The target was a recombinase family protein from an unclassified Kineosporia, possibly a single domain of it. The site lay where helices meet a beta strand and adjoining loops, and the binder was a 120-residue nanobody. All structures and changes in binding described here were computed, and none was measured.

Target sequence: MPTRQVFGYVNLPSQRTDVERDVATARREIATYAESEGYDLAGVFTDIDPTSQRGLDALKGAVRNGDVAAVIVPDMEQLTHLPCLLGADLPTAGRYVGAPVLPVHDS

Starting nanobody: DVQLVESGGGLVQAGGSLGLSCAASGTISKLYIMGWYRQAPGKQREMVATSSSGGSTYYADSAKGRFTISRDNAKNTVYLQMNSLKPEDTAVYYCNYEDFGGGGDSIDYWGQGTQVTVSS

Predicted structure:
């Protein structure tokens, strides 16, 4: 049976005073969304250092190596802050990541 | 709180095999991901393989076809069978537990690491 496997991605700047709590909140939102939509969340990749995209690079590798239904983000700003995706729409972000992008929040 | 106990590392010749084990104890939720990451000297930690409480498994490129992750839900334990080992697999291997069901501030736990060394 095809899996409904998904990954999550969080990008929050490290200069915020409560970044650790914000990351934990974002990861729980992703997990709750995945469960409510019938997905199996296999991992969440995180970037908090504004000079690094190692989490995004790891996510792209994970998507390439699996049968991945989607990548879940709290909102599109998690991706559109990145130089490679500045101003990108969902289809463009999905092509870059390698799987459809699903934001928990449509704002 | 969750505690992770890793075992099974060591020294092996290229082409050989090793099995790693990680047992999670403490307050274990029903929704979690356990997995193996590794870090070679001077490099960033990288995902090797993961297993979700829902039964999904995932492998990095470097592990696919050679490594197998499995788990025992009754013991909250994951295993990593590593076959056809290469010198580039040399690293400290870390067990990771991600808890998505708890209400606490910490959802990401790491083991102390176990050294795997593959000699040519």
């Amino acid at each position: 049976m095809p899996t409904r496997q998904v990954f999550g991605y969080v990008n929050l700047p490290s200069q915020r005073t409560d970044v650790e709590r914000d990351v934990a909140t974002a990861r729980r939102e992703i997990a709750t969304y995945a469960e409510s939509e019938g997905y199996d969340l296999a991992g969440v990749f995180t970037d908090i250092d504004p000079t690094s995209q190692r989490g995004l690079d790891a996510l792209k590798g994970a998507v390439r190596n699996g049968d991945v239904a989607a990548v879940i983000v709290p909102d599109m700003e998690q991706l559109t802050h990145l130089p490679c995706l500045l101003g990108a729409d969902l289809p463009t972000a999905g092509r870059y990541v390698g799987a459809p992008v699903l934001p928990v929040h449509d704002s | 709180d969750v505690q992770l106990v890793e075992s099974g590392g060591g020294l092996v010749q290229a082409g050989g095999s090793l099995g790693l084990s990680c047992a999670a104890s403490g307050t274990i939720s029903k929704l979690y991901i356990m997995g193996w990451y590794r870090q070679a000297p001077g490099k960033q930690r990288e995902m090797v393989a993961t297993s979700s409480s829902g039964g999904s498994t995932y492998y990095a490129d470097s592990a696919k076809g050679r490594f197998t992750i499995s788990r025992d839900n009754a013991k909250n334990t994951v295993y990593l069978q590593m076959n056809s080992l290469k010198p580039e697999d040399t690293a400290v291997y870390y067990c990771n537990y991600e808890d998505f069901g708890g209400g606490g501030d910490s959802i990401d736990y790491w083991g102390q690491g176990t050294q795997v060394t593959v000699s040519s």

Residues are numbered sequentially along each chain, without an antibody numbering scheme. Substituted residues always belong to the binder, and their contact partners to the target.

Trial 1 made Lys30Ser + Gly54His, in CDR1 and CDR2. The starting design could not be placed reliably on the target, so neither old residue had known partners. The pair was predicted to be helpful and became the working design. His54 grazed Glu35, while Ser30 found no lasting partner, leaving the gain largely unexplained.

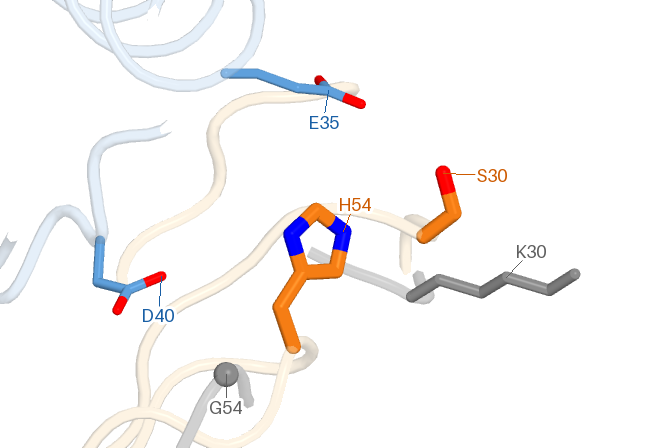
Gly54His and Lys30Ser with target Glu35 and Asp40, showing old side chains in gray, new ones in orange and target residues in blue. Each close-up shows one of several predicted models, with close polar atoms joined by dashes; some don't hold up in repeat predictions, and the text doesn't count them.

Trial 2 tried Leu31Tyr + Tyr58Leu. Leu31 in CDR1 had brushed Ala31 and Glu35, and Tyr58 in CDR2 had rested against Phe7 and Ala62. This too was predicted to be helpful, and both were kept. Tyr31 lay against Ala31 and Glu35 and hydrogen-bonded to the Ala31 backbone, while Leu58 met Phe7, Ala42, Gly43 and Phe45. Tyrosine's longer reach may have suited the helix, though either substitution could have contributed.

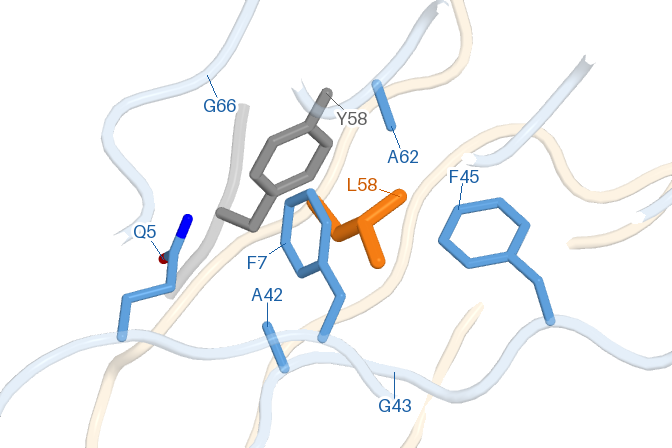
Tyr58Leu with target Phe7, Ala42, Gly43, Phe45 and Ala62.

Trial 3 stayed in CDR2 with Gly55Leu + Thr57Lys. Gly55 had sat lightly against Asp40, and Thr57 had hydrogen-bonded through its backbone to Gln5. The combination was predicted to be very harmful, leaving no dependable placement. Larger side chains may have crowded a loop that approached the target closely.

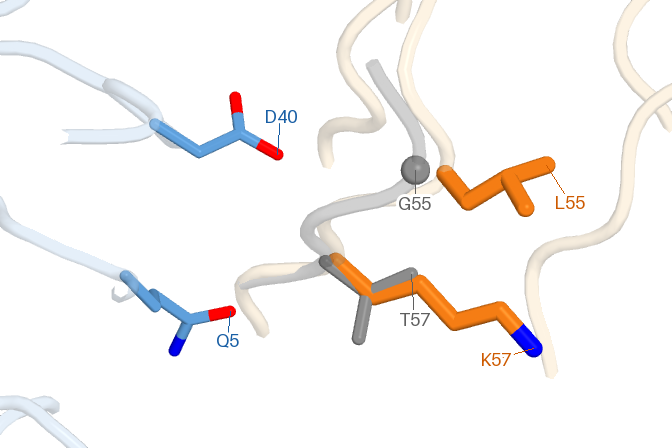
Thr57Lys and Gly55Leu, overlaid on the earlier pose, with target Gln5 and Asp40.

Trial 4 combined Tyr31Leu + Gly102Val + Gly103Ala. Tyr31 had held the helix at Ala31 and Glu35. In CDR3, the Gly102 backbone had bonded to Arg28, which Gly103 only skimmed. Predicted to be severely harmful, the set left the binding mode uncertain. Losing the tyrosine or stiffening the loop could have been responsible.

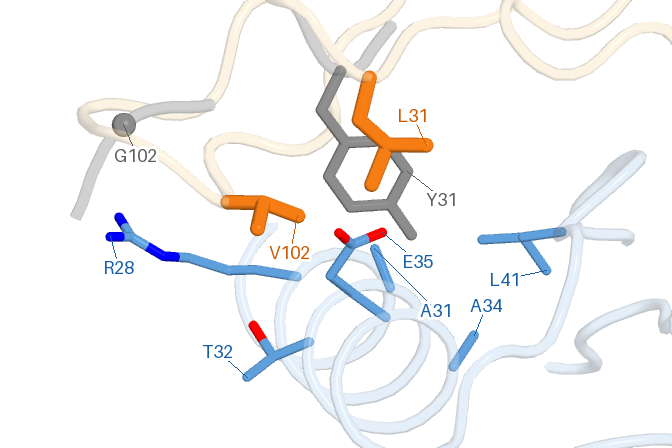
Tyr31Leu and Gly102Val with target Arg28, Ala31, Glu35 and Leu41.

In trial 5, Phe100Leu + Gly104Ser altered CDR3, where Phe100 had leaned on Arg27 and Ala31 and the Gly104 backbone had hydrogen-bonded to Arg28. These substitutions were predicted to be very harmful, and no convincing complex emerged. Leucine lacks a flat ring to lay along an arginine, a plausible cost that could not be separated from the serine's effect.

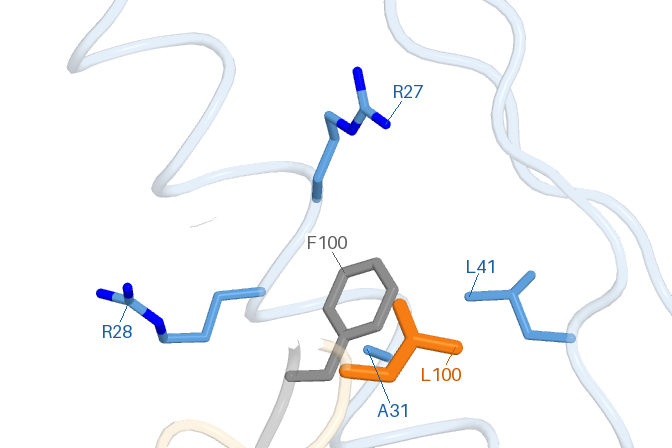
Phe100Leu with target Arg27, Arg28, Ala31 and Leu41.

Trial 6, Tyr31Gly + Gly104Asn, removed the ring beside Ala31 and Glu35 and added a side chain to the glycine bonded to Arg28. It was predicted to be strongly harmful, with the nanobody's position unresolved. Glycine at 31 could replace neither the tyrosine's surface nor its hydroxyl, which may have mattered.

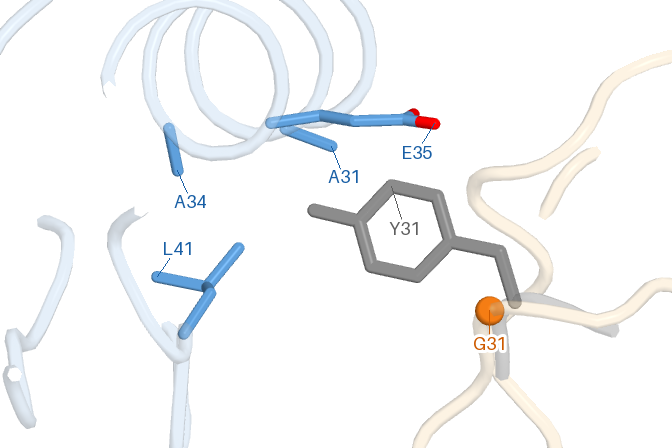
Tyr31Gly with target Ala31, Ala34, Glu35 and Leu41.

The same helix and Arg28 contacts were at stake in trial 7, Tyr31Ala + Gly104Val. This pair was also predicted to be highly harmful and gave no trustworthy pose. Alanine may have been too short, or branched valine may have distorted CDR3.

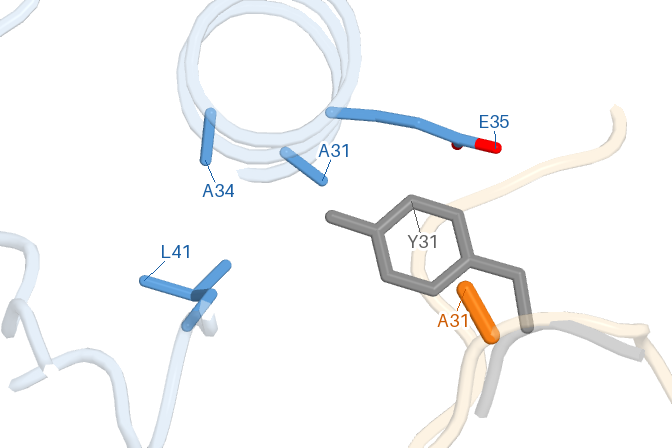
Tyr31Ala with target Ala31, Ala34, Glu35 and Leu41.

Trial 8 made only Gly103Met, at a residue on the fringe of Arg28. It was predicted to be harmful, though less drastically. Met103 still only grazed Arg28. Binder Tyr31 left Ala31 to hydrogen-bond with Asp40 and the Leu41 backbone, and binder His54 lost its packing against Asp40. The methionine apparently shifted the fit without adding useful contact.

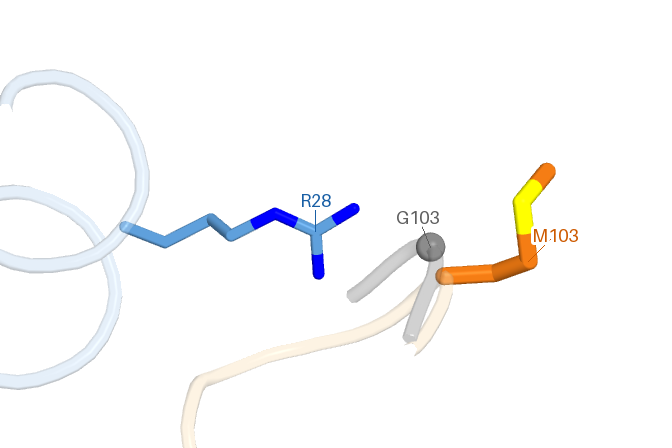
Gly103Met with target Arg28.

Trial 9 introduced Tyr31Phe + Gly104Asn + Ser106Gly. The old residues had hydrogen-bonded to the Ala31 backbone, Arg28 and the Ala24 backbone, respectively. Together the changes were predicted to be very harmful, and the complex became ill-defined. Phenylalanine kept the ring without its hydroxyl, but the accompanying CDR3 changes prevented blaming that loss alone.

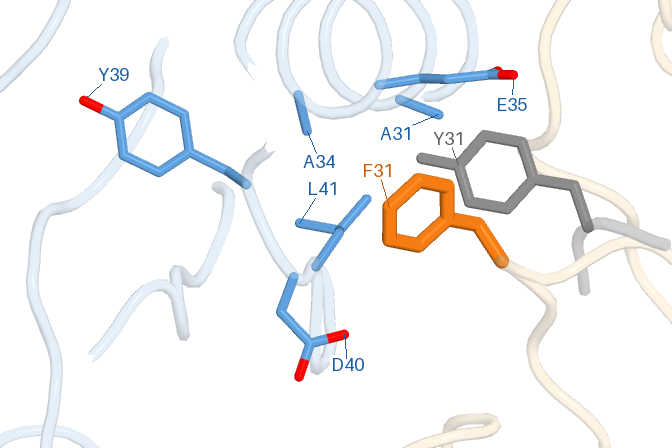
Tyr31Phe with target Ala31, Glu35, Tyr39 and Leu41.

In trial 10, Ser56Leu + Gly104Ala again changed the glycine at Arg28, along with a CDR2 serine nestled among Gln5, Asp40 and Ala42 that bonded to Asp40 through both backbone and side chain. The result was predicted to be severely harmful, with no reliable docking. If position 56 was responsible, a bulky hydrophobe probably made a poor neighbor for the carboxylate.

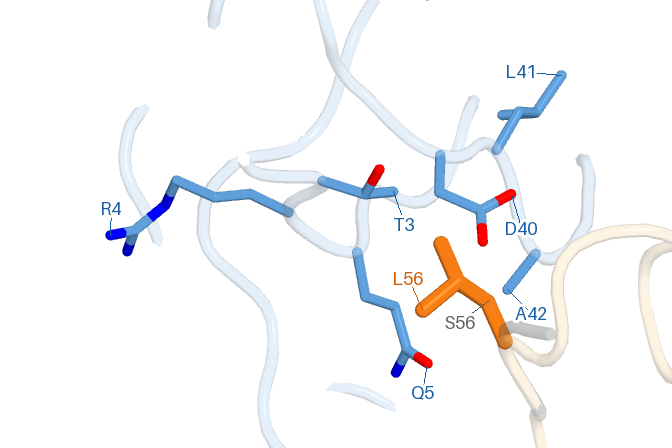
Ser56Leu, overlaid on the earlier pose, with target Gln5, Asp40 and Ala42.

Trial 11 tested Ser52Gly, removing a CDR2 side chain that had hydrogen-bonded to Asp40. It was predicted to be helpful and joined the working design. Gly52 lightly met Asp40, Leu41 and Ala42. Binder Tyr31 traded its Ala31 bond for bonds to the backbones of Tyr39 and Leu41, and settled against Leu41. The extra room or flexibility may have let the loops seat better, outweighing the loss of framework contacts from binder Gln44 and Asp61 to target Arg54 and Arg64.

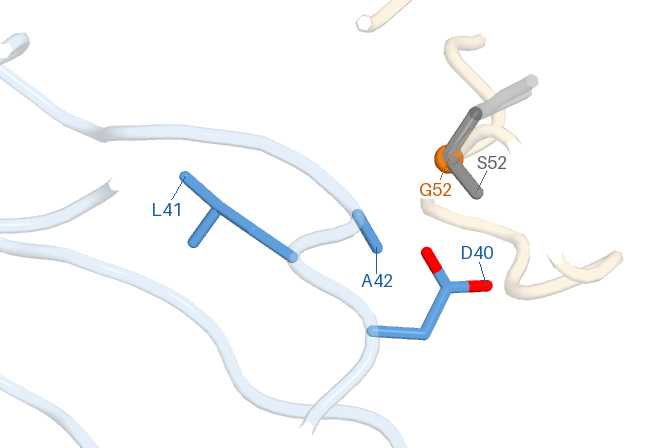
Ser52Gly with target Asp40, Leu41 and Ala42.

Trial 12 applied Thr50Asp + Gly52Pro to that design. Thr50 in CDR2 had hydrogen-bonded to the Ala42 backbone, next to Gly52's light contacts. The pair was predicted to be very harmful, yielding no credible arrangement. Aspartate's charged side chain cannot donate a hydrogen bond as threonine does, and proline may have bent the backbone unfavorably.

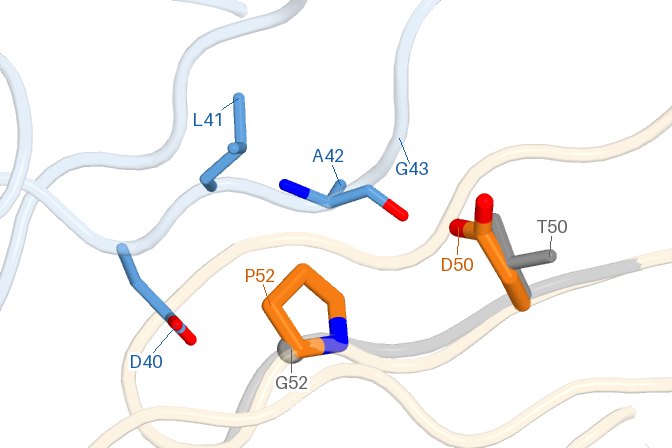
Gly52Pro and Thr50Asp, overlaid on the earlier pose, with target Asp40 through Gly43.

Trial 13 paired Ser53Thr + Gly104Phe. Ser53 in CDR2 had bonded to Asp40 through its backbone, while Gly104 now only brushed Arg28. This was predicted to be harmless but no improvement, and was set aside. Thr53 preserved the backbone bond, and Phe104 skimmed Arg21 and Thr25. In this design at least, position 104 did not require glycine.

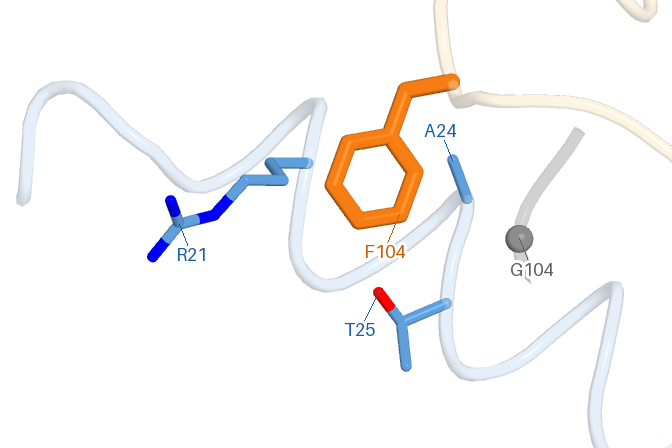
Gly104Phe with target Arg21, Ala24 and Thr25, the earlier binder overlaid on the new pose.

Trial 14 made Tyr31Asp + Ser106Ala. Tyr31 had contacted Ala31, Ala34, Glu35 and Leu41 while bonding to the Tyr39 and Leu41 backbones, whereas Ser106 had merely grazed Arg28. The substitutions were predicted to be strongly harmful, and the placement became unreliable. A short, negative side chain near Glu35 seemed the likelier cause, though it was not tested alone.

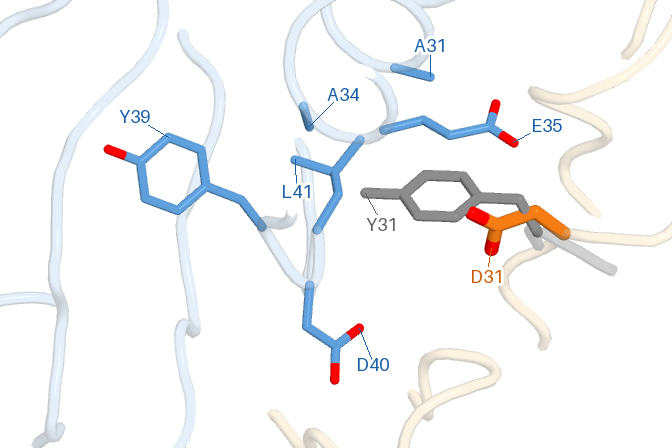
Tyr31Asp with target Ala31, Glu35, Tyr39 and Leu41.

Trial 15, Ile107Pro, changed a CDR3 residue with no persistent partner. It was predicted to be harmless, without enough benefit to keep. Pro107 brushed Ala24, the binder's Phe100 backbone gained a bond to Arg28, and binder Leu58 lost contact with Gly43. These small shifts may have balanced out.

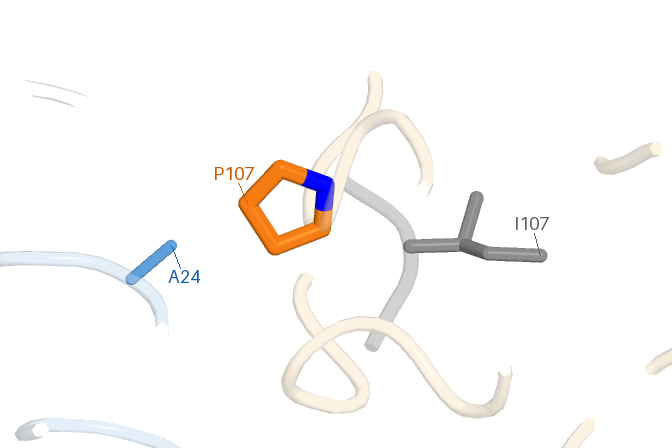
Ile107Pro with target Ala24.

In trial 16, Tyr59Phe took the hydroxyl from a CDR2 residue at the edge of Ala62. It was predicted to be neutral and was not adopted. Phe59 made the same faint contact, suggesting that the hydroxyl contributed little.

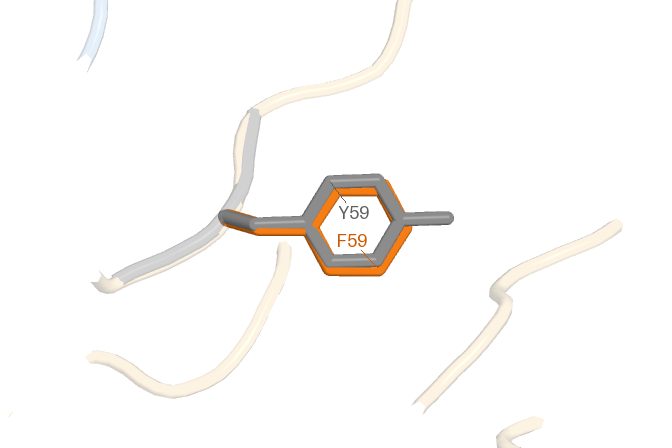
Tyr59Phe, with no target residue close enough to be drawn.

Trial 17 brought together Leu58Tyr + Gly102His + Ile107Pro. Leu58 had rested on Phe7, Ala42, Gly43 and Phe45, while neither CDR3 residue had a consistent partner. The trio was predicted to be helpful and was kept. Tyr58 lay against Phe7, Phe45 and Ala62, His102 remained unengaged, and Pro107 grazed Ala24. Since the proline alone had been neutral, aromatic packing at 58 or a reshaped CDR3 may have supplied the gain.

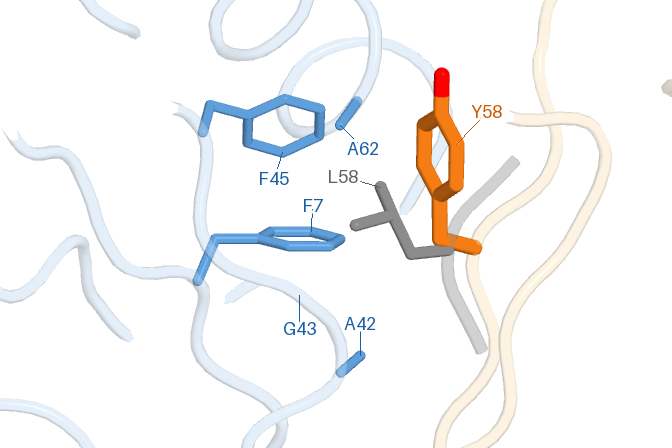
Leu58Tyr with target Phe7, Ala42, Gly43, Phe45 and Ala62.

That design was the best overall, with a confidently modelled interface and far better predicted binding than the start. It carried Lys30Ser + Leu31Tyr + Ser52Gly + Gly54His + Gly102His + Ile107Pro, with position 58 back at its original tyrosine.

Final nanobody: DVQLVESGGGLVQAGGSLGLSCAASGTISSYYIMGWYRQAPGKQREMVATSGSHGSTYYADSAKGRFTISRDNAKNTVYLQMNSLKPEDTAVYYCNYEDFGHGGDSPDYWGQGTQVTVSS

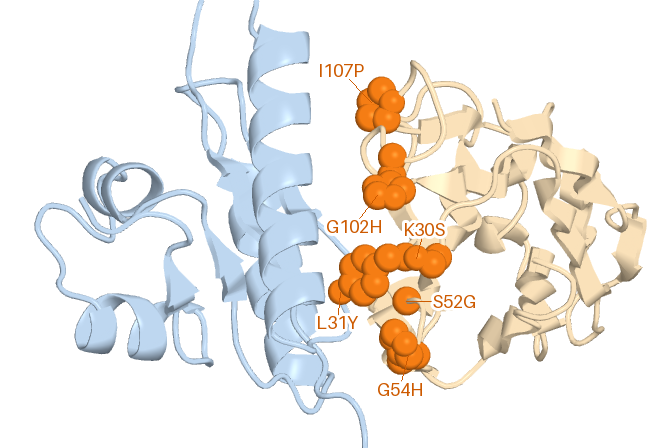
The final complex, with the target in pale blue, the binder in pale orange and side chains differing from the start as orange spheres.

For this target, the predictions favored a CDR2 fitted closely around target Asp40: glycine at binder position 52, backbone hydrogen bonds from 53 through 57, and small hydroxyl side chains at 50 and 56. They favored binder Tyr31 reaching the target's Tyr39 and Leu41 backbones, Phe100 covering target Arg27, Arg28, Ala31 and Leu41, and a ring or leucine at 58 against target Phe7 and Phe45. In the final model, binder Ile33 and Met47 added hydrophobic contact, Glu98 and Asp61 formed salt bridges with target Arg27 and Arg64, and Gln44 and Lys64 bonded to target Arg54 and Asn65.

The predictions disfavored methionine at binder position 103. They also argued against replacing Tyr31 or Phe100, or putting bulk, charge or proline at 50, 52 and 55 through 57, although those warnings came from combined substitutions. Binder positions 53, 59 and 107 appeared more forgiving.